Recognition of an Erythrobacteraceae integron protein by a nanobody

The target, a protein from Erythrobacteraceae annotated as Integron, or possibly one domain of it, has the sequence: MARLTFLLIAAGLSLSACSGDASDRDSAGGPTARTLPEVAAQPVRIGFDGPRFDACAGYGVVTNLNPRGDNYLSVRAAPNGNAEEIDRLGPNKGVSMCQQVGNWIGVVYAEEGEEGEGIDRCGTGSPVPNVRVYEGPCKSGWVNENFVELVAG

The starting binder, a nanobody (VHH), has the sequence: QVQLVESGGGLVQAGGSLRLSCAASGRTKSIRSMGWFRQAPGKEREIVGAIRWIGSRAYYADSVRGRVTISRDYAQNTVYLQMNSLKPEDTAVYYCAADTVSDNMIVTAEEDYDYWGQGTQVTVSS

Folding the sequences together gives this model.
């Protein structure tokens, strides 16, 4: 949002609305609250079984959702419940289970409608030469282990 | 929170085979690794092998390498130890153990396992 440049006009009085426009909503109100989300993103890694095995060792499906409630599983940017929610998965969505950190599973999954022919589209059913950050064509992030049921490994 | 029950022990002649089972119950989603240990009379408990719960790799101690295989049944939360070509030296109480705290690694040290079964006796006669 590059319109910030001329707000210098109504300076002190403004009022600088600011308007949070980019800056304000993020910087002014409740500054201490902004210091709370210190949870940096943590990319999902793959390849822990070595170069002779699939890059992600398990495959699971989303389960245990409340159909009367939100009926989705949050995908987080880091293995922490305070991390930014970056996606939402519906019931029975299939995911590769690639990494575990505490109660969190690093998953890789195709976008809805792109699941086509299984997990090889994401490259998680093939080996990689060493442990590395997932950089393939599919989405990745962290989900709480209680909402993924392992169906193959 | 995790409970483990071994079964399948018994008396077998040298050269024979035996399959041990370990059924897990309780908070089984917290399991990271499963291990098989054994303790012969008068000896310290030693690892036989271990496997990550999610994963293909297994570790086997040198004394049993090539004679044992660990496998698992996810639907029943059960881990198996298939033992072949048994020797009298394999006589021991066999224990199943679970690790619920490590990440992405096979742990092999006894102290890294936080839940244990009561054990099942295997006796190999000559």
């Amino acid at each position: 949002m590059a319109r910030l440049t001329f707000l210098l006009i109504a300076a002190g009085l403004s009022l600088s609305a600011c308007s949070g426009d980019a800056s304000d909503r993020d910087s002014a109100g409740g500054p201490t609250a902004r210091t709370l989300p210190e949870v940096a993103a943590q990319p999902v890694r793959i390849g822990f079984d070595g170069p002779r095995f699939d890059a992600c060792a398990g495959y699971g499906v989303v389960t245990n959702l409340n159909p009367r409630g939100d009926n989705y599983l949050s995908v987080r940017a880091a293995p922490n419940g305070n991390a930014e929610e970056i996606d939402r998965l519906g019931p029975n969505k299939g995911v590769s289970m690639c990494q575990q950190v505490g109660n969190w599973i690093g998953v890789v999954y195709a976008e809805e409608g792109e699941e086509g022919e299984g997990i090889d589209r994401c490259g998680t059913g093939s080996p990689v030469p060493n442990v590395r950050v997932y950089e393939g064509p599919c989405k990745s992030g962290w989900v709480n282990e209680n909402f993924v049921e392992l169906v193959a490994g | 929170q995790v409970q483990l029950v071994e079964s399948g022990g018994g008396l077998v002649q040298a050269g024979g085979s035996l399959r041990l089972s370990c059924a897990a119950s309780g908070r089984t989603k917290s399991i990271r690794s499963m291990g098989w240990f054994r303790q012969a009379p008068g000896k310290e408990r030693e690892i036989v092998g271990a496997i990550r719960w999610i994963g293909s790799r297994a570790y086997y101690a040198d004394s049993v390498r090539g004679r044992v295989t660990i496998s698992r049944d996810y639907a029943q939360n059960t881990v198996y130890l298939q033992m072949n070509s048994l020797k009298p030296e394999d006589t021991a109480v066999y224990y199943c153990a679970a690790d619920t705290v490590s990440d992405n690694m096979i742990v092999t040290a006894e102290e890294d396992y936080d839940y244990w079964g009561q054990g099942t006796q295997v006796t190999v006669s000559s």

The site on the target combines loops and strands. Phe48, Asp49, Phe53, Asp54 and Ala57 lie in loops. Met97, Gln99, Gln100 and Val101 are strand residues, followed by a loop at Gly102. Toward the end of the chain, loop residues Glu145 and Asn146 lead into a strand from Val148 to Ala152, and then Gly153.

All structures and binding changes described here are computational predictions, not experimental observations. Residues are numbered sequentially along each chain, without an antibody numbering scheme. Each mutant is made from the parent sequence, meaning the best design so far, and compared with it.

The first mutant carries R32S, in the binder's CDR1. The starting design has no reliable docked position, so Arg32 has no known partners. Binding after R32S is predicted to be worse than that of the parent sequence. The mutant cannot be placed with confidence either, so no contact explains the difference, and the edit is dropped.

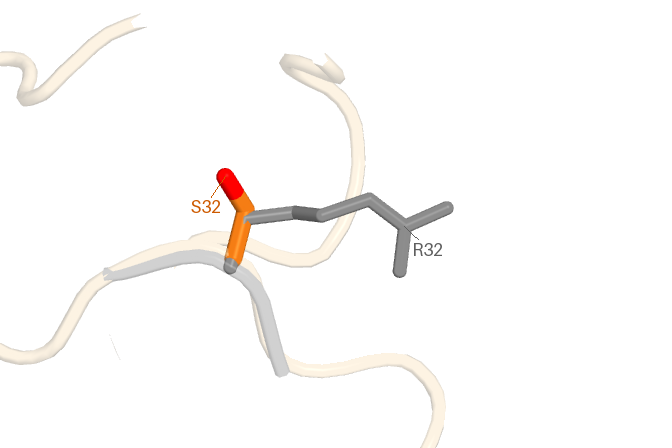
R32S, with the old binder laid onto the new pose and no target residue near enough to draw; close-ups show the old side chain in gray, the new in orange and target residues in blue. Here and below, any dashes link polar atoms that lie close in one sampled model; some don't hold up in repeat predictions, and the text doesn't count them.

S56E puts a carboxylate in CDR2, replacing a serine whose contacts are likewise unknown. The predicted effect is that binding gets weaker. The pose stays uncertain. Repulsion from the site's acidic residues is conceivable, but there is no dependable structure to support it. The serine stays.

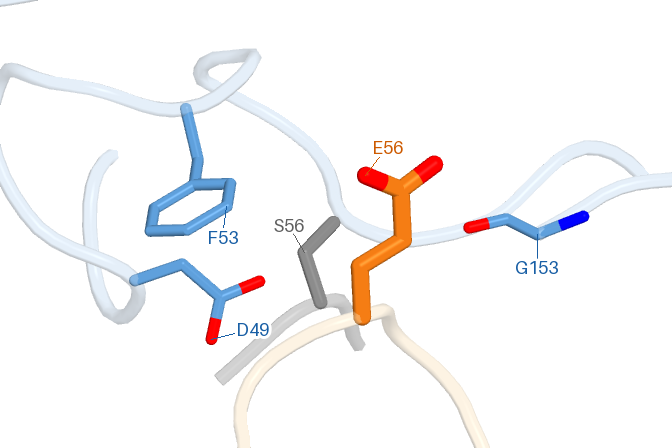
S56E, shown with target residues Asp49, Phe53 and Gly153.

S56Q replaces the same serine with a neutral amide. The mutant's modelled binding is judged better, and it becomes the parent sequence. A defined pose now appears. The backbone of Gln56 hydrogen-bonds to the target's Asp49, and the residue lies against Phe53, Asp54 and Ala57, with hydrogen bonds to both the side chain and backbone of Asp54. Glutamine probably suits this acidic loop because it reaches farther than serine and, unlike glutamate, donates hydrogen bonds without bringing a negative charge.

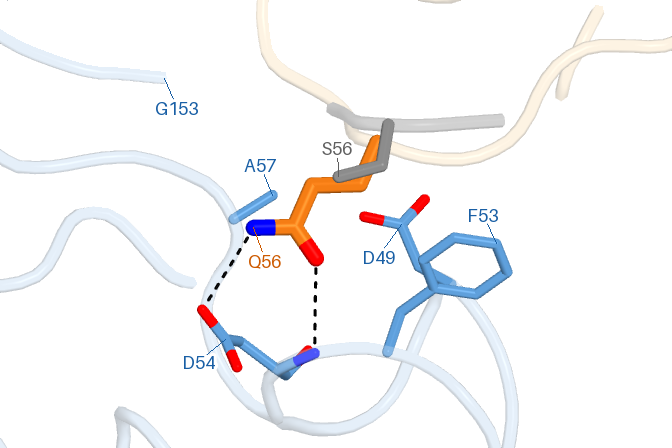
S56Q, shown with target residues Asp49, Phe53, Asp54, Ala57 and Gly153.

R32N shortens the binder's Arg32, which in this pose rests on the target's Gln100 and hydrogen-bonds to the Gly102 backbone. Predicted binding is far worse than that of the parent sequence. The complex loses its defined pose, and the edit is discarded. Asparagine can donate hydrogen bonds, but presumably lacks the necessary reach or charge.

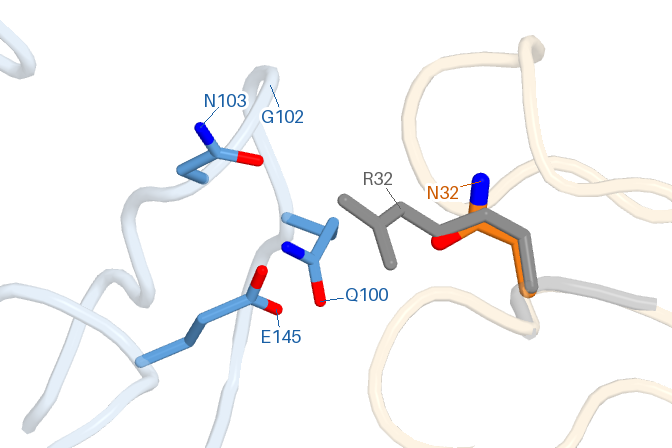
R32N, laid onto the earlier pose near target residues Gln100, Gly102, Asn103 and Glu145.

N104Y alters CDR3, where Asn104 nestles against the target's Phe48, Gln99 and Gln100 and hydrogen-bonds to the Gln100 backbone. The expected effect is that binding gets much weaker. No convincing pose remains, and asparagine is kept. Although an aromatic ring could in principle pair with Phe48, tyrosine may be too bulky here and unable to reproduce the amide's hydrogen bond.

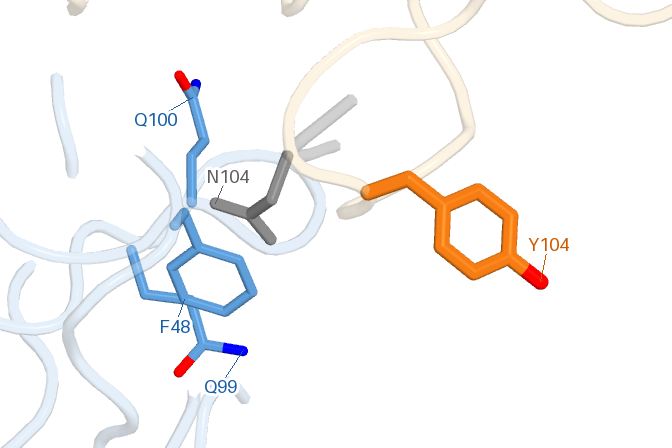
N104Y, shown with target residues Phe48, Gln99 and Gln100.

R32Y offers a large aromatic side chain in place of the arginine that touches the target's Gln100 and Gly102. The mutant's computed binding is judged far worse, and it is set aside. Its placement on the target is uncertain. Size alone apparently cannot stand in for a flexible chain ending in a positively charged hydrogen-bond donor.

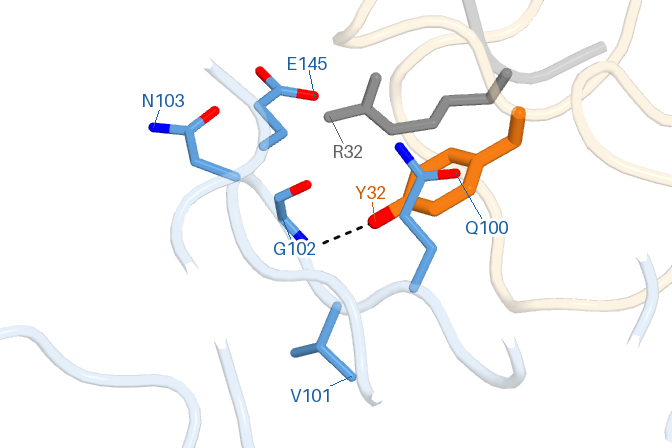
R32Y, shown with target residues Gln100, Val101, Gly102, Asn103 and Glu145.

R32S is tried again, now with Gln56 present and Arg32 engaging the target's Gln100 and Gly102. Binding is predicted to be far worse than that of the parent sequence, and the pose again dissolves. Arginine stays. Small, amide and aromatic replacements all give up its length and charge, which may both matter with the target's acidic Glu145 nearby.

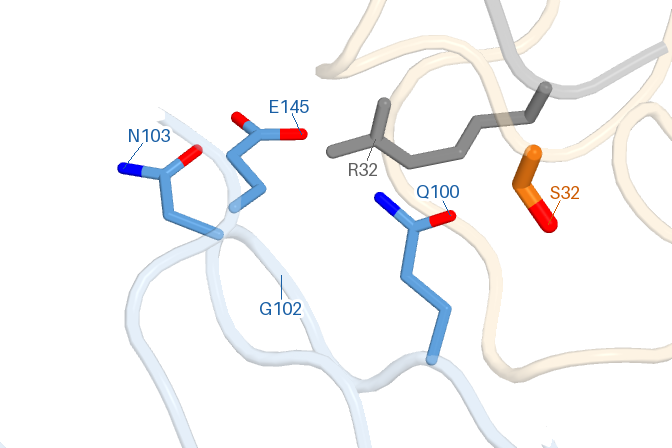
R32S, shown with target residues Gln100, Gly102, Asn103 and Glu145.

D103G removes the side chain of the binder's Asp103, a CDR3 residue that lies against the target's Gln100 and Val101 and hydrogen-bonds to the Gly102 backbone. The predicted effect is that binding gets much weaker. The mutant has no dependable pose and is not kept. Glycine probably costs both the packing and an acceptor for the backbone NH, and may also loosen the loop.

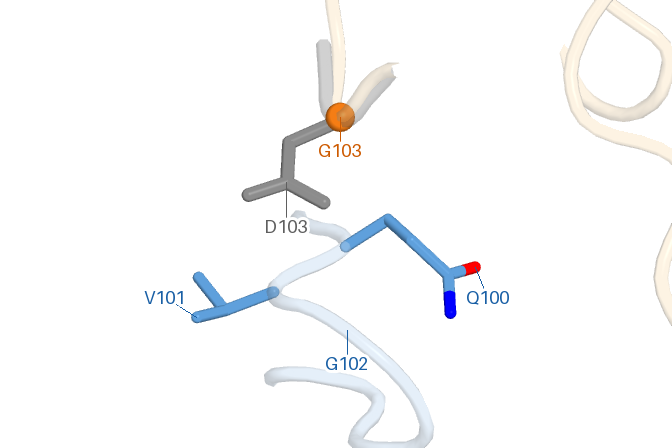
D103G, laid onto the earlier pose near target residues Gln100, Val101 and Gly102.

R57A trims a CDR2 arginine that rests on the target's Asp49 and Phe53. The mutant's modelled binding is judged far better, and it becomes the parent sequence. The binder's Ala57 keeps both packing partners and adds a hydrogen bond from its own backbone to Asp49. The arginine had formed no salt bridge with that aspartate, and its long, charged side chain may have kept the main chain from settling into place.

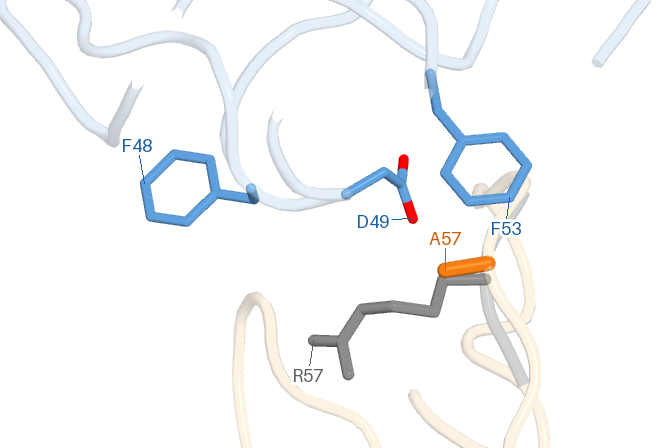
R57A, shown with target residues Phe48, Asp49 and Phe53.

G55P introduces a rigid ring into CDR2, at a glycine that only grazes the target's Asp49 and Ala57. Predicted binding is far worse than that of the parent sequence. The pose becomes unreliable, and glycine is retained. Such light contacts hardly explain the loss. More plausibly, proline restricts the backbone turn that presents binder residues 56 and 57.

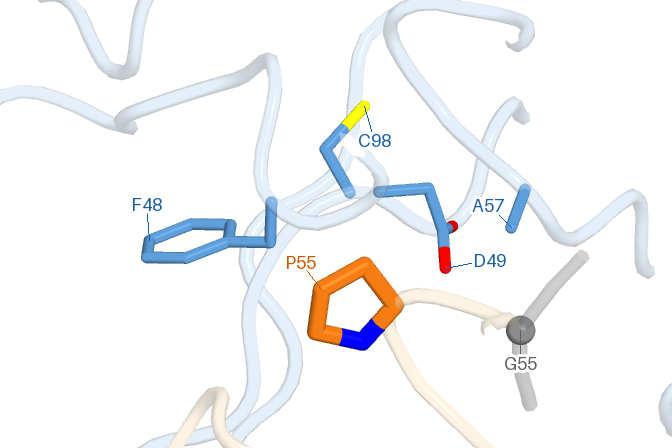
G55P, laid onto the earlier pose near target residues Phe48, Asp49, Ala57 and Cys98.

D103I puts a branched hydrocarbon in place of the aspartate that meets the target's Gln100, Val101 and Gly102. The expected effect is that binding gets much weaker. No settled pose is found, and the edit is dropped. Isoleucine might seem a match for Val101, but its side chain cannot accept a hydrogen bond from Gly102, which suggests that packing is not enough.

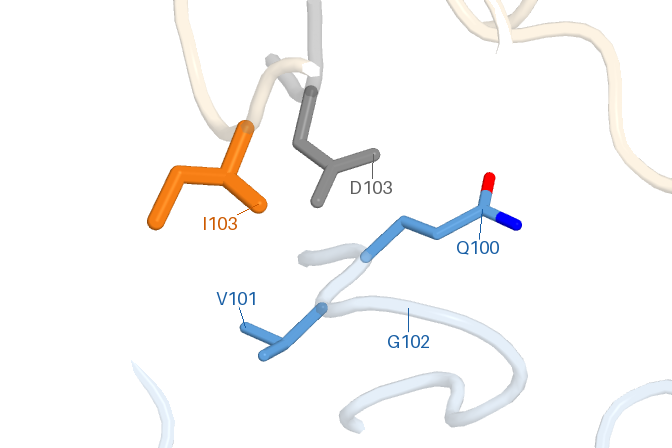
D103I, shown with target residues Gln100, Val101 and Gly102.

W53R replaces a CDR2 tryptophan that has no consistent contact with the target. The mutant's computed binding is judged far better, and it becomes the parent sequence. Arg53 itself only brushes the target's Gln100 and Leu150, but other contacts shift. The binder's Gln56 now reaches Gly153, and its framework residue Tyr74 gains packing on Val151 and a hydrogen bond to the Gly153 backbone. Meanwhile the binder's Lys29 loses a hydrogen bond to the Val148 backbone, and its Ile54 leaves Leu150. The gain may come from this reseating, or from added positive charge near an acidic site; the contacts of Arg53 alone do not explain it.

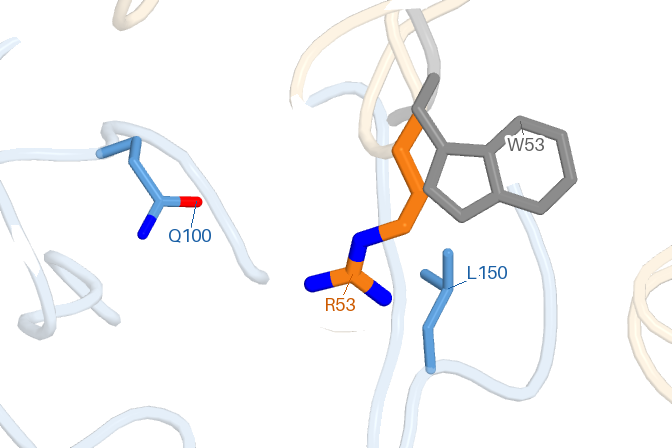
W53R, shown with target residues Gln100 and Leu150.

D103S tests a small polar side chain where Asp103 still packs against the target's Gln100 and Val101 and bonds to Gly102. Binding is predicted to be far worse than that of the parent sequence, which is retained. Ser103 only skims those three residues, and the binder's Tyr74 loses its hydrogen bond to Gly153. Taken with glycine and isoleucine, this suggests that the position needs both aspartate's reach and its strong hydrogen-bond acceptor.

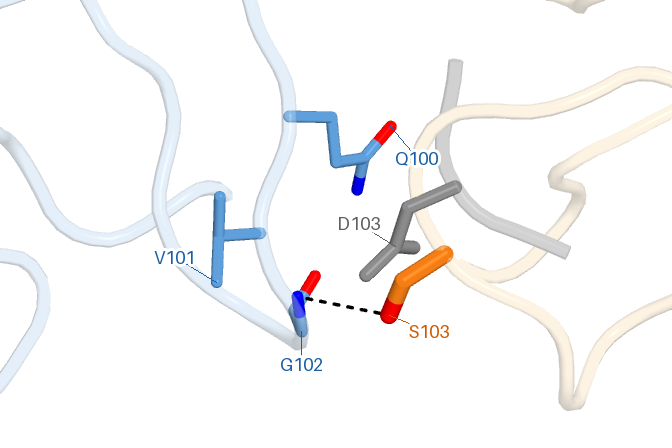
D103S, shown with target residues Gln100, Val101 and Gly102.

E111I makes a CDR3 glutamate hydrophobic, at a position with no lasting target contact. The predicted effect is that binding gets neither appreciably stronger nor weaker. Ile111 also finds no steady partner, which probably explains the indifference, although the binder's Asn104 regains packing on the target's Gln99. The edit is not carried forward.

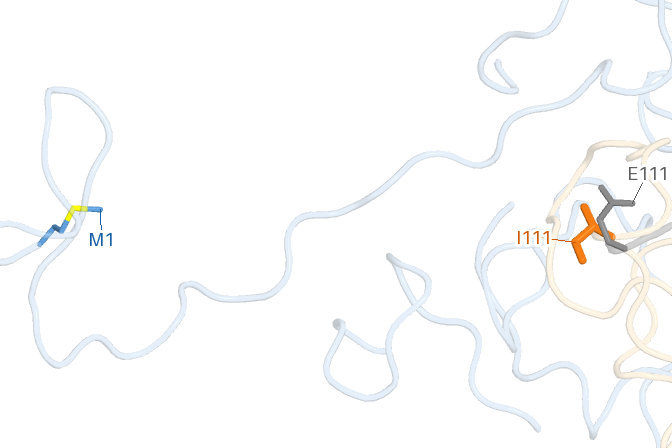
E111I, shown with target residue Met1.

D114R reverses the charge of another CDR3 residue that makes no stable contact. The mutant's modelled binding is judged about equivalent, and the parent sequence stands. Arg114 also stays clear of the interface, so extra positive charge does not appear to help simply by being on the binder.

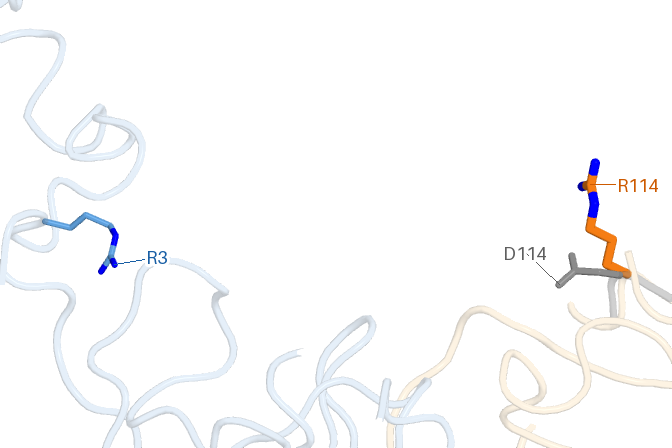
D114R, shown with target residue Arg3.

A57F enlarges the binder's Ala57, which touches the target's Asp49 and Phe53 and bonds to Asp49 through its backbone. Predicted binding is on par with that of the parent sequence, so alanine stays. Phenylalanine makes the same contacts. Bulk is therefore unlikely to have been arginine's only drawback, and the backbone hydrogen bond shared by alanine and phenylalanine seems to matter more than size.

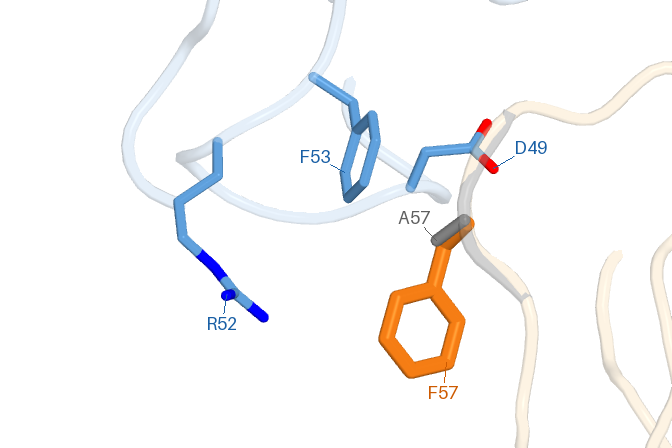
A57F, shown with target residues Asp49, Arg52 and Phe53.

N104D swaps an amide for a carboxylate of similar shape, where Asn104 lies against the target's Phe48 and Gln100 and hydrogen-bonds to the Gln100 backbone. The expected effect is that binding gets weaker, and the edit is dropped. Asp104 keeps only the Phe48 contact, although the binder's Gln56 gains packing on Asp49. Asparagine probably donates to a backbone carbonyl, which a charged aspartate side chain cannot do.

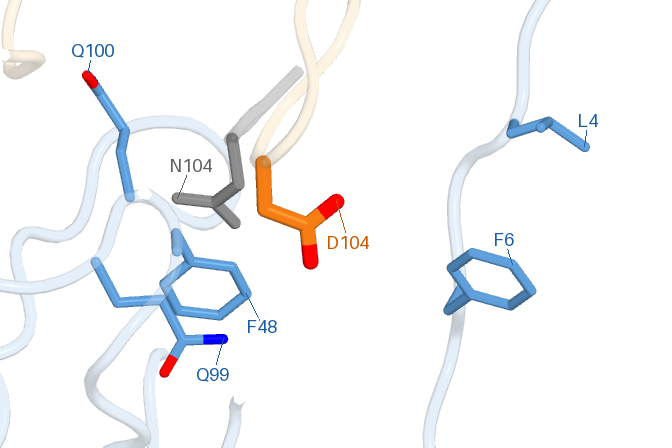
N104D, shown with target residues Leu4, Phe6, Phe48, Gln99 and Gln100.

N104G removes the same side chain from its place beside the target's Phe48 and Gln100. The mutant's computed binding is judged worse, and asparagine stays. Gly104 makes only glancing contact with Gln100, and the binder's neighboring Asp103 loses its packing on that residue too. With tyrosine and aspartate, this points to a need for a compact hydrogen-bond donor that may also steady the loop.

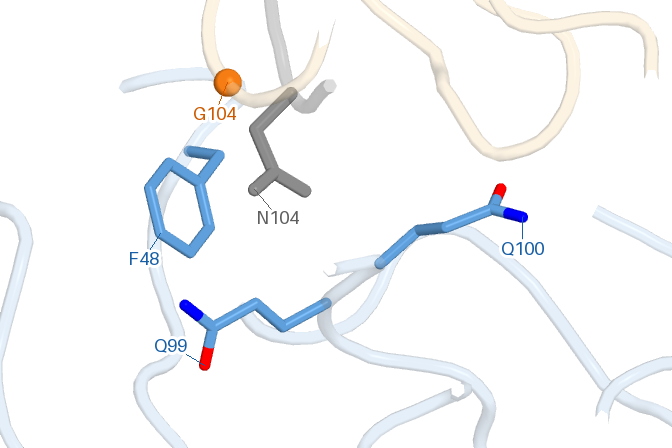
N104G, shown with target residues Phe48, Gln99 and Gln100.

The best design overall carries W53R+S56Q+R57A, all in CDR2. It is predicted to bind far better than the starting nanobody, and its interface is modelled with confidence.

Its sequence is: QVQLVESGGGLVQAGGSLRLSCAASGRTKSIRSMGWFRQAPGKEREIVGAIRRIGQAAYYADSVRGRVTISRDYAQNTVYLQMNSLKPEDTAVYYCAADTVSDNMIVTAEEDYDYWGQGTQVTVSS

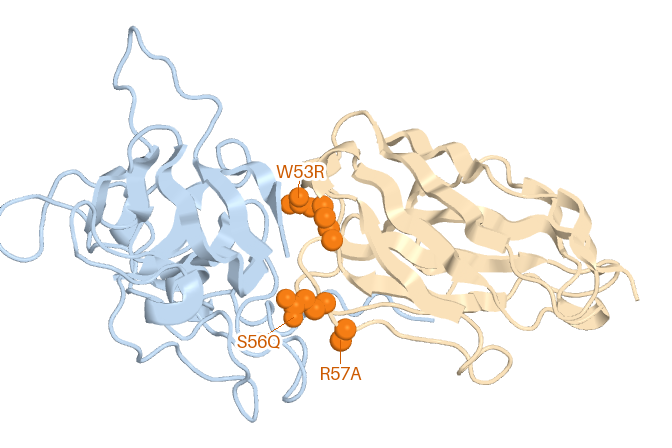
The whole final complex, with the target in pale blue, the binder in pale orange and the side chains that differ from the start as orange spheres.

Against the target's acidic loop around Asp49, Phe53 and Asp54, the predictions favor a neutral hydrogen-bonding glutamine at binder position 56, and alanine or phenylalanine at 57, with both backbones bonded to Asp49. Glycine is preferred to proline at 55, and arginine to tryptophan at 53, perhaps indirectly. Around the target's Gln100 and Gly102, they favor side chains that hydrogen-bond to the main chain: aspartate at binder position 103, asparagine at 104 and arginine at 32, which in the final model also forms a salt bridge with Glu145.

Several binder residues complete the modelled interface but were never varied. Lys29 and Arg52 form salt bridges with the target's Glu149 and Asp49, respectively, Ile54 rests on Met97, and Tyr74 lies along Leu150 to Gly153. The predictions argue against glutamate at binder position 56, arginine at 57 and every tested replacement at 32, 103 and 104, and they show little to gain from the edits at 111 and 114. Overall they favor positive charges that meet specific carboxylates, together with polar groups of the right length to reach the target's exposed backbone.